User: What are the target and the starting design, and how do they sit together?
Target, a DRBM domain-containing protein from Fomitopsidaceae: MSTNQDNKPISHWRMELNNIVQKNKALGEVKWDKDYSPHGHQGPWTAVVRINGVEYGTGQGSSKDAAREVAAKMAYEEVVRRLRGE
Starting antibody Fv: VH: QVQLQQSGAELMKPGASVKISCKATGYTITDYDMAWVKQRPGHGLEWIGEIDPKSGRTNYNEKFKGKATFTADTSSNTAYMQLSSLTSEDSAVYYCARISDVSDSLAYWGQGTTLTVSS VL: DIQMTQTTSSLSASLGDRVTISCRASQDVDDLLNWYQQKPDGTVKLLIYYGISLQSGVPSRFSGSGSGTDYSLTISNLEQEDIATYFCQQSDDSGSTFGGGTKLEIK

Co-folded model of the target and the binder:
Amino acid sequence: MSTNQDNKPISHWRMELNNIVQKNKALGEVKWDKDYSPHGHQGPWTAVVRINGVEYGTGQGSSKDAAREVAAKMAYEEVVRRLRGE
Amino acid sequence: QVQLQQSGAELMKPGASVKISCKATGYTITDYDMAWVKQRPGHGLEWIGEIDPKSGRTNYNEKFKGKATFTADTSSNTAYMQLSSLTSEDSAVYYCARISDVSDSLAYWGQGTTLTVSS
Amino acid sequence: DIQMTQTTSSLSASLGDRVTISCRASQDVDDLLNWYQQKPDGTVKLLIYYGISLQSGVPSRFSGSGSGTDYSLTISNLEQEDIATYFCQQSDDSGSTFGGGTKLEIK
Repeated sequence: MSTNQDNKPISHWRMELNNIVQKNKALGEVKWDKDYSPHGHQGPWTAVVRINGVEYGTGQGSSKDAAREVAAKMAYEEVVRRLRGE
Repeated sequence: QVQLQQSGAELMKPGASVKISCKATGYTITDYDMAWVKQRPGHGLEWIGEIDPKSGRTNYNEKFKGKATFTADTSSNTAYMQLSSLTSEDSAVYYCARISDVSDSLAYWGQGTTLTVSS
Repeated sequence: DIQMTQTTSSLSASLGDRVTISCRASQDVDDLLNWYQQKPDGTVKLLIYYGISLQSGVPSRFSGSGSGTDYSLTISNLEQEDIATYFCQQSDDSGSTFGGGTKLEIK
């Protein structure tokens, strides 16, 4: 059975970011800042992702994974912009 | 050179408690979540749960709630798992493993700690 | 709960062979699937994450494939050091489940 694009949203931005950076190794290493929530375990959570030490994305969400997806989406889009010549 | 060094083998009686340590070198444990895994012959690998050493937040497999308790000591860069009310079913090899921030996979593993529970 | 099945518990092959180890999930795991190698001495190492991505330092003769519920690990040009047990694993923010393992022996 196909992966069924209708059943799988394009929402695995951490995976997509990893894939594009692996294809473009000159960009450097992906590193995540440790997630932060000023209210303990309950959120909201803040996530920051860096490539070669440079911040590429930040995100907030109700969970760690939600915040990371927002940050990864922002980072992916920034990678695409830079690869196109910005 | 990330390394996770676990405490040595334990021989315990039923009803006792044991605390297994996992000392990290080559990184600061507050930078990554830590998983704990059980391995028995015939039962494969079982995920026990994970801890965020920075906040102390834990997530336990329902099967191990009440059995396992995770803690971390940031000053010694060491994670711990305590197993309570030991039975023969707890006889296994136990691993700690660092969780990748890229993929949530278990990128670095400790050498394992053998626990034998016998009367 | 997601169940991970490796129906082949033991497999024998010759040096230089191409070997494929299968893993089936009870539901779609959306490529959130990892492969591990456990040597006879108990040491464990991550081989593949996200279904197909090769972990740093892992030889290119290892590859992952599959999608949805069906995943495979392929070892090309089998070497003596590949004697090990291989585990698949799904992992998401609610938890993690391992397959039962496939022991690879070289005849």

Advisor: All structures and binding changes here are computed predictions, not laboratory measurements. H: and L: mark the heavy and light chains, each numbered sequentially; unprefixed residues are the target's.

H:Asp33 forms salt bridges with Lys34 and Lys64, and H:Asp52 with Lys34. In CDR-H3, H:Asp101 hydrogen-bonds to the backbone of the strand residue Trp32, while H:Asp104 pairs with Arg14 and Arg68. The light chain covers His12 and the helix bearing Met15, Asn18 and Gln22. Each mutant is built on and compared with the incumbent, the best design so far.

User: What does H:aspartate 52 to asparagine do?

Advisor: Predicted binding is about unchanged, so the starting design stays. Neutralizing this CDR-H2 residue removes its salt bridge to Lys34, which seems dispensable, perhaps because H:Asp33 also pairs with that lysine.

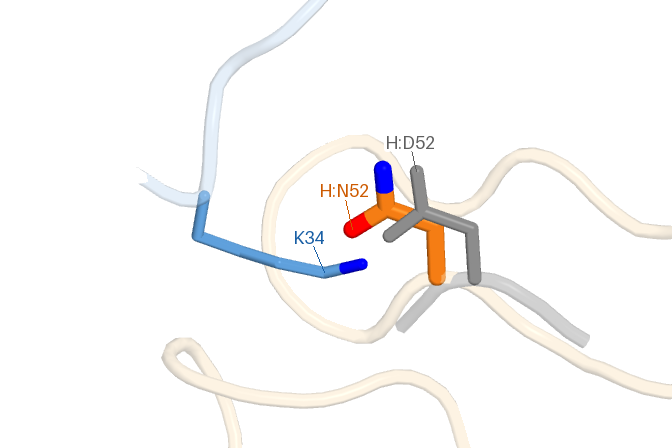
H:aspartate 52 to asparagine beside Lys34, with the old side chain gray, the new one orange and target residues blue. Dashes in these pictures mark polar contacts in a single prediction; a bond that most other predictions lack is treated as absent in the text.

User: And H:valine 102 to glutamate?

Advisor: It is predicted to strengthen binding and becomes the incumbent. In CDR-H3, valine only rested against Asn18. In a shifted pose, glutamate hydrogen-bonds to Asn18, lies against Arg14 and Trp32, and bonds to Arg14 through its backbone. A longer, polar side chain may suit this partly polar surface.

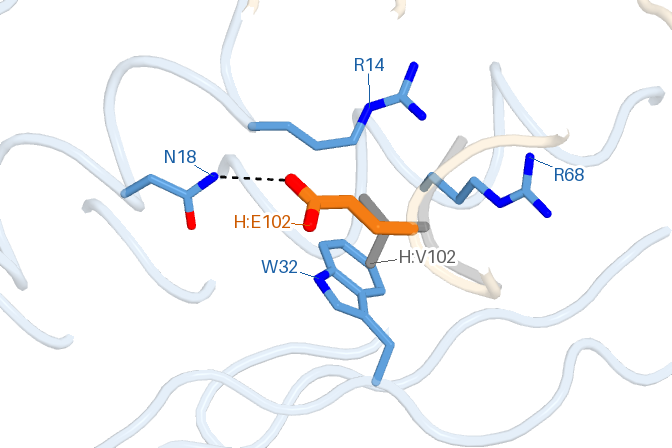
H:valine 102 to glutamate near Arg14, Asn18 and Trp32, with the old binder laid onto the new pose.

User: What about H:tyrosine 32 to arginine with L:aspartate 31 to tyrosine?

Advisor: This mutant is expected to be a much stronger binder, and both mutations are carried forward. In CDR-H1, where tyrosine grazed Lys34, arginine hydrogen-bonds to the Trp32 backbone. In CDR-L1, the new ring adds Met15 to the existing His12 contact. The pose shifts, and H:Asp101 forms a backbone-to-backbone bond with Trp32. This comparison alone cannot divide the credit.

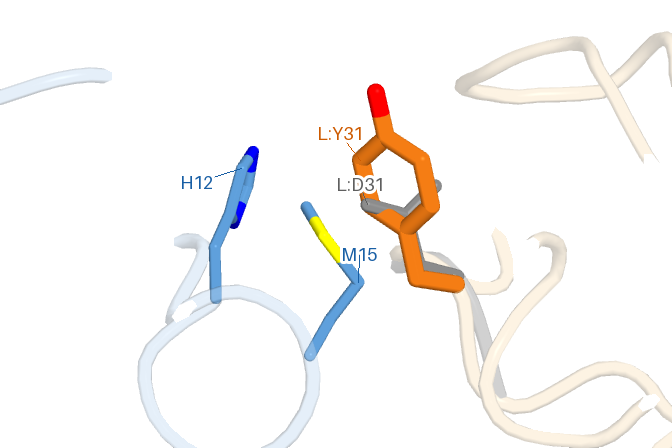
L:aspartate 31 to tyrosine near His12 and Met15, with the old binder laid onto the new pose.

User: How does H:glutamate 102 to aspartate fare with L:aspartate 92 to tyrosine?

Advisor: The pair is predicted to weaken binding and is dropped. The shorter H:Asp102 still touches Trp32, but its backbone bonds to Arg14 instead. The pose moves, and H:Asp101 also loses its Trp32 bond. Position L:92 in CDR-L3 only skims Asp65 either way, though neither mutation is isolated.

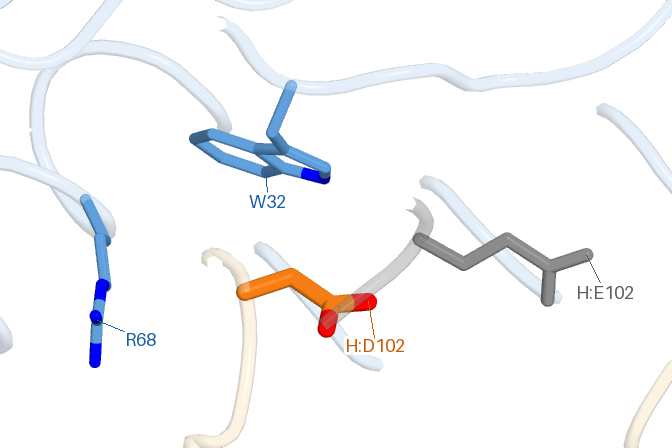
H:glutamate 102 to aspartate near Trp32 and Arg68, with the old binder laid onto the new pose.

User: What happens with H:aspartate 104 to glutamate?

Advisor: Binding is predicted to strengthen, making this the incumbent. By this stage the aspartate bridges only to Arg14. Glutamate bridges to both Arg14 and Arg68 and nestles against them. Its extra methylene probably supplies the reach, although like-charged Asp65 remains close.

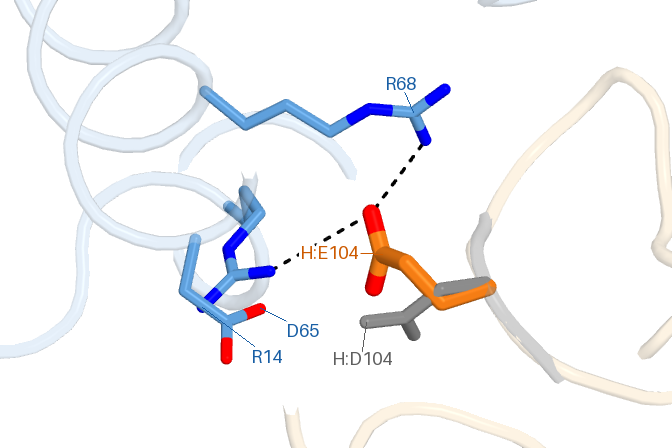
H:aspartate 104 to glutamate among Arg14, Asp65 and Arg68.

User: And H:arginine 32 to tyrosine?

Advisor: The reversion is expected to be a far weaker binder, so arginine stays. Tyrosine merely brushes Lys34, the pose shifts, and both H:32 and H:Asp101 lose their bonds to the Trp32 backbone. This isolates arginine's value and suggests that it anchors the antibody to the strand.

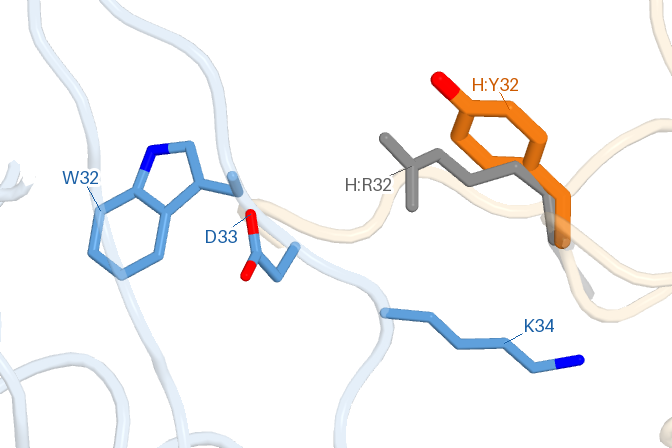
H:arginine 32 to tyrosine near Trp32, Asp33 and Lys34.

User: What about L:tyrosine 50 to glycine?

Advisor: It is predicted to weaken binding greatly and is rejected. This CDR-L2 ring lies across Arg14, Met15 and Asn18, whereas glycine scarcely reaches Met15. Removing the ring probably leaves the helix face uncovered.

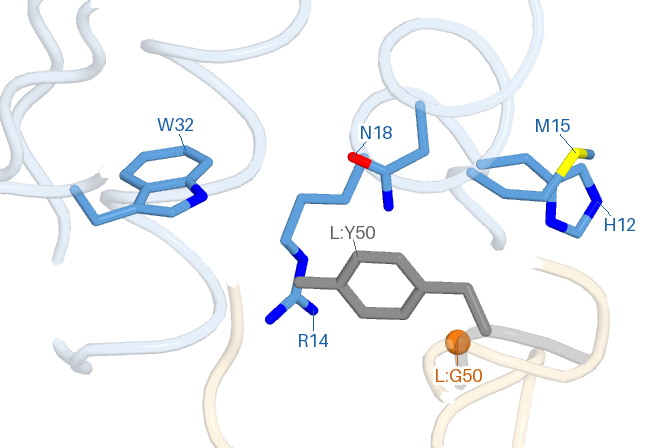
L:tyrosine 50 to glycine near Arg14, Met15 and Asn18.

User: What comes of H:arginine 57 to serine?

Advisor: Predicted binding stays much the same, as does the incumbent. Serine keeps this CDR-H2 position's contact with His41 and removes a positive charge near Lys64, while H:Ser55 gains a bond to the Gly40 backbone. These apparent benefits bring no clear gain.

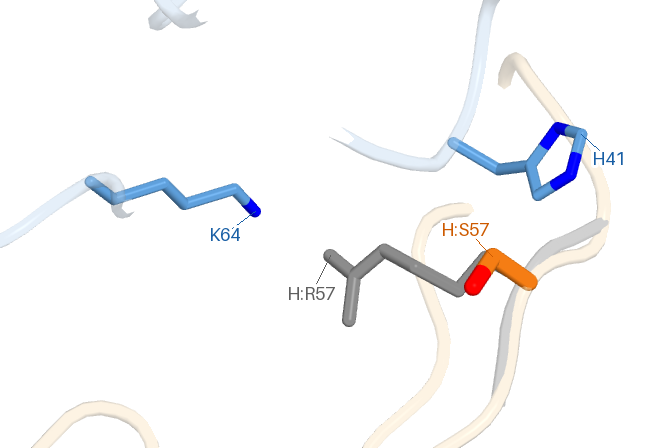
H:arginine 57 to serine near His41 and Lys64.

User: And H:aspartate 101 to glycine?

Advisor: A weaker binder is expected, so aspartate remains. It leaned on Lys31 and paired its backbone with that of Trp32. Glycine bonds to Arg68 instead, in a shifted pose. Although glycine has the same backbone bonding groups, its flexibility may let CDR-H3 slip from the strand.

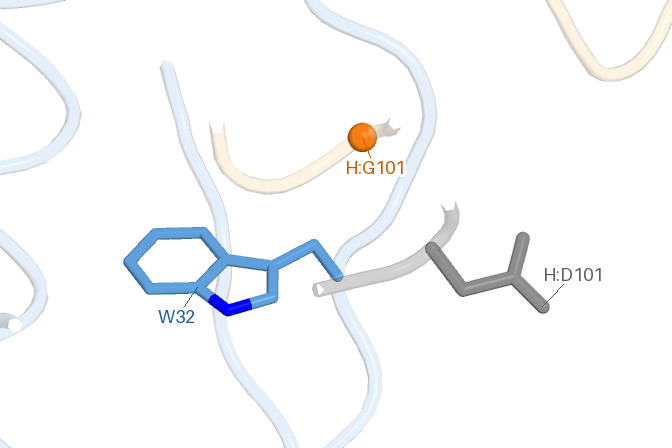
H:aspartate 101 to glycine near Trp32, with the old binder laid onto the new pose.

User: How about H:serine 103 to tyrosine?

Advisor: It is predicted to weaken binding sharply and is discarded. Serine has only slight contact with Trp32 and Arg68. Tyrosine reaches Arg14 and hydrogen-bonds to the Met15 backbone, but H:Asp101 loses its Trp32 bond. The bulky ring seems to win contacts at the expense of the loop's placement.

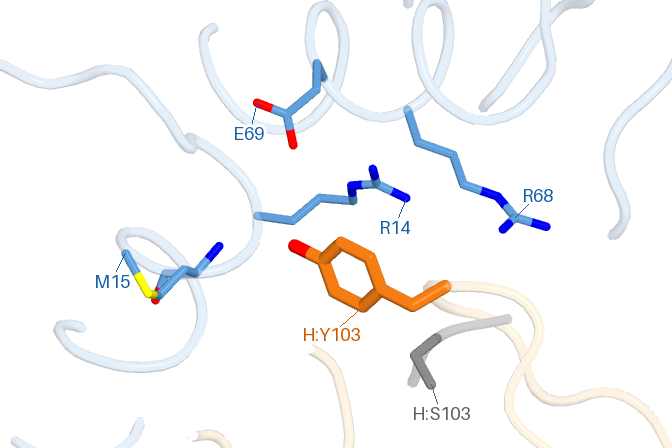
H:serine 103 to tyrosine near Arg14, Met15 and Arg68, with the old binder laid onto the new pose.

User: What about L:tyrosine 50 to proline with L:serine 56 to glutamine?

Advisor: Together they are expected to give a much weaker binder, and neither is kept. Proline loses the ring's helix contacts, glutamine loses serine's faint contact with Glu29, and the pose changes. Given the glycine mutant, losing the ring could suffice to explain this.

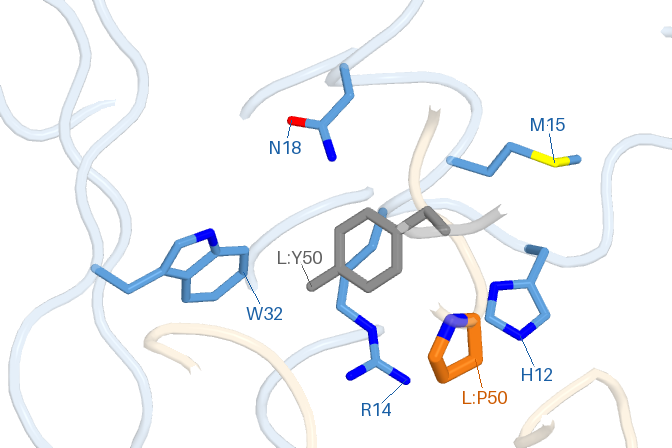
L:tyrosine 50 to proline near Arg14, Met15 and Asn18.

User: And H:glutamate 104 to tyrosine with L:tyrosine 50 to isoleucine?

Advisor: Predicted binding weakens greatly, so the incumbent stands. H:Tyr104 sits against Lys64, giving up the salt bridges to Arg14 and Arg68. L:Ile50 still touches Arg14 and Met15 but misses Asn18. Either loss could matter, and their shares are unknown.

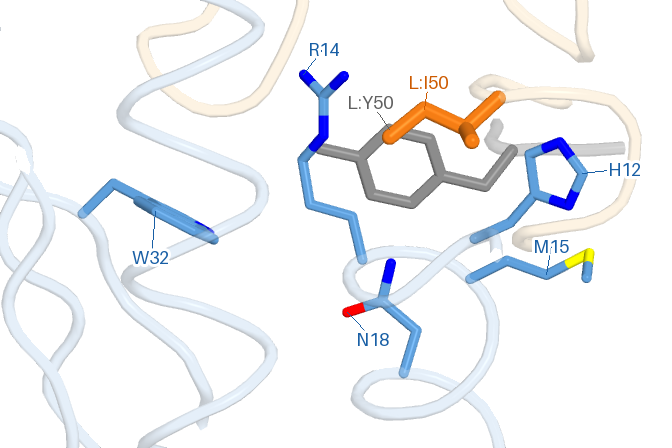
L:tyrosine 50 to isoleucine near Arg14, Met15 and Asn18.

User: What does L:tyrosine 50 to valine do?

Advisor: It is predicted to weaken binding, though less than glycine, and tyrosine stays. The pose shifts, leaving valine only glancing contact with Arg14 and Asp65. A small hydrophobic group apparently cannot replace the ring's broad coverage of the helix.

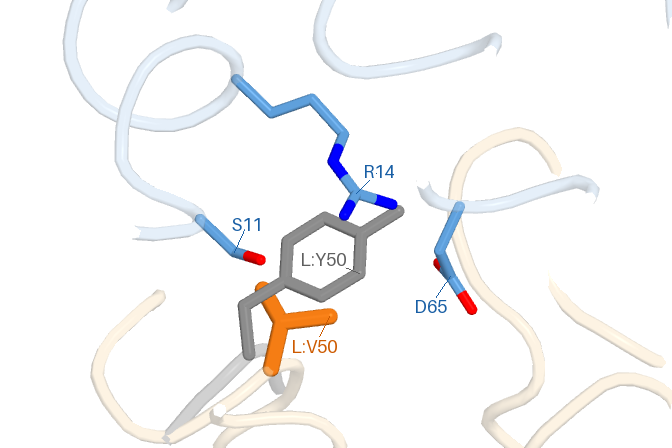
L:tyrosine 50 to valine near Arg14 and Asp65, with the old binder laid onto the new pose.

User: And H:arginine 32 to phenylalanine?

Advisor: This mutant is expected to be a far weaker binder and is set aside. Like tyrosine, phenylalanine just grazes Lys34, and H:32 and H:Asp101 again lose their Trp32 bonds. The position seems to need a long, flexible hydrogen-bond donor rather than a ring.

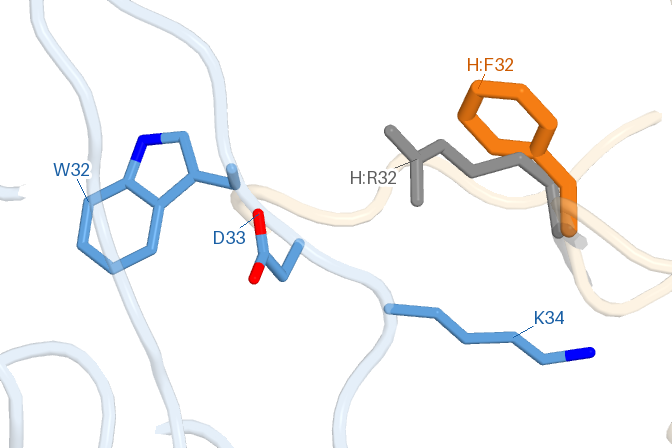
H:arginine 32 to phenylalanine near Trp32, Asp33 and Lys34.

User: How does H:serine 103 to methionine fare with L:leucine 54 to valine?

Advisor: The combination is predicted to weaken binding severely and is not kept. Methionine presses against Trp32 and Arg68, while H:Glu102 loses its Trp32 bond and H:Glu104 its snug fit against Arg68. L:Val54 preserves leucine's backbone bond to Gln22. Crowding at H:103 would fit the tyrosine mutant too, but the light-chain mutation may contribute.

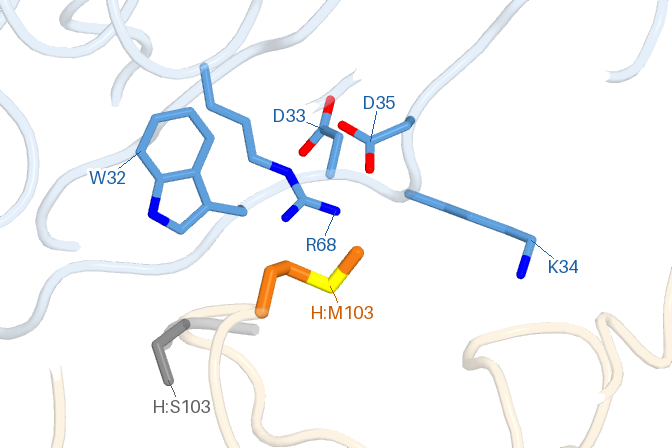
H:serine 103 to methionine near Trp32 and Arg68.

User: What about H:serine 55 to threonine?

Advisor: No real change in binding is predicted, and serine stays. Both residues only skirt Gly40 from CDR-H2, so the added methyl probably has little to engage.

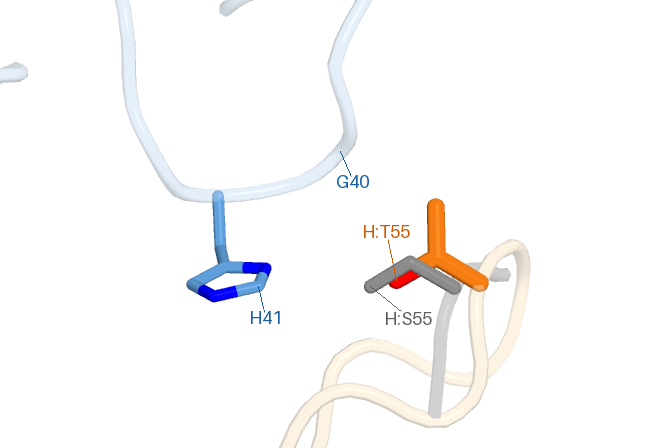
H:serine 55 to threonine near Gly40 and His41.

User: Which design comes out best?

Advisor: The incumbent combines H:Arg32, H:Glu102, H:Glu104 and L:Tyr31. Its interface is confidently modelled, and it is expected to be a much stronger binder than the start.
Final sequences: VH: QVQLQQSGAELMKPGASVKISCKATGYTITDRDMAWVKQRPGHGLEWIGEIDPKSGRTNYNEKFKGKATFTADTSSNTAYMQLSSLTSEDSAVYYCARISDESESLAYWGQGTTLTVSS VL: DIQMTQTTSSLSASLGDRVTISCRASQDVDYLLNWYQQKPDGTVKLLIYYGISLQSGVPSRFSGSGSGTDYSLTISNLEQEDIATYFCQQSDDSGSTFGGGTKLEIK

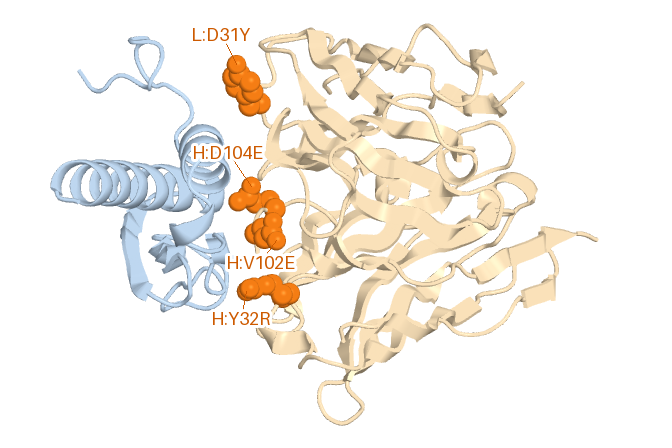
The final complex, with the target pale blue, the binder pale orange and side chains that differ from the start as orange spheres.

User: What does this target want from a binder?

Advisor: The predictions favor a grip on three features. The Trp32 backbone takes hydrogen bonds from arginine at H:32 and from the CDR-H3 main chain, with aspartate favored over glycine at H:101 and glutamate over valine at H:102. Arg14 and Arg68 suit an acid long enough to reach both, glutamate at H:104. The helix face at Arg14, Met15 and Asn18 suits the broad ring of L:Tyr50. Nearby, L:Tyr31 covers His12 and Met15, though its own contribution is never isolated.

The predictions argue against rings at H:32, bulk at H:103 and smaller side chains at L:50, while H:52, H:55 and H:57 tolerate the substitutions tried. New contacts appear to be of little use when they dislodge CDR-H3 from the Trp32 strand.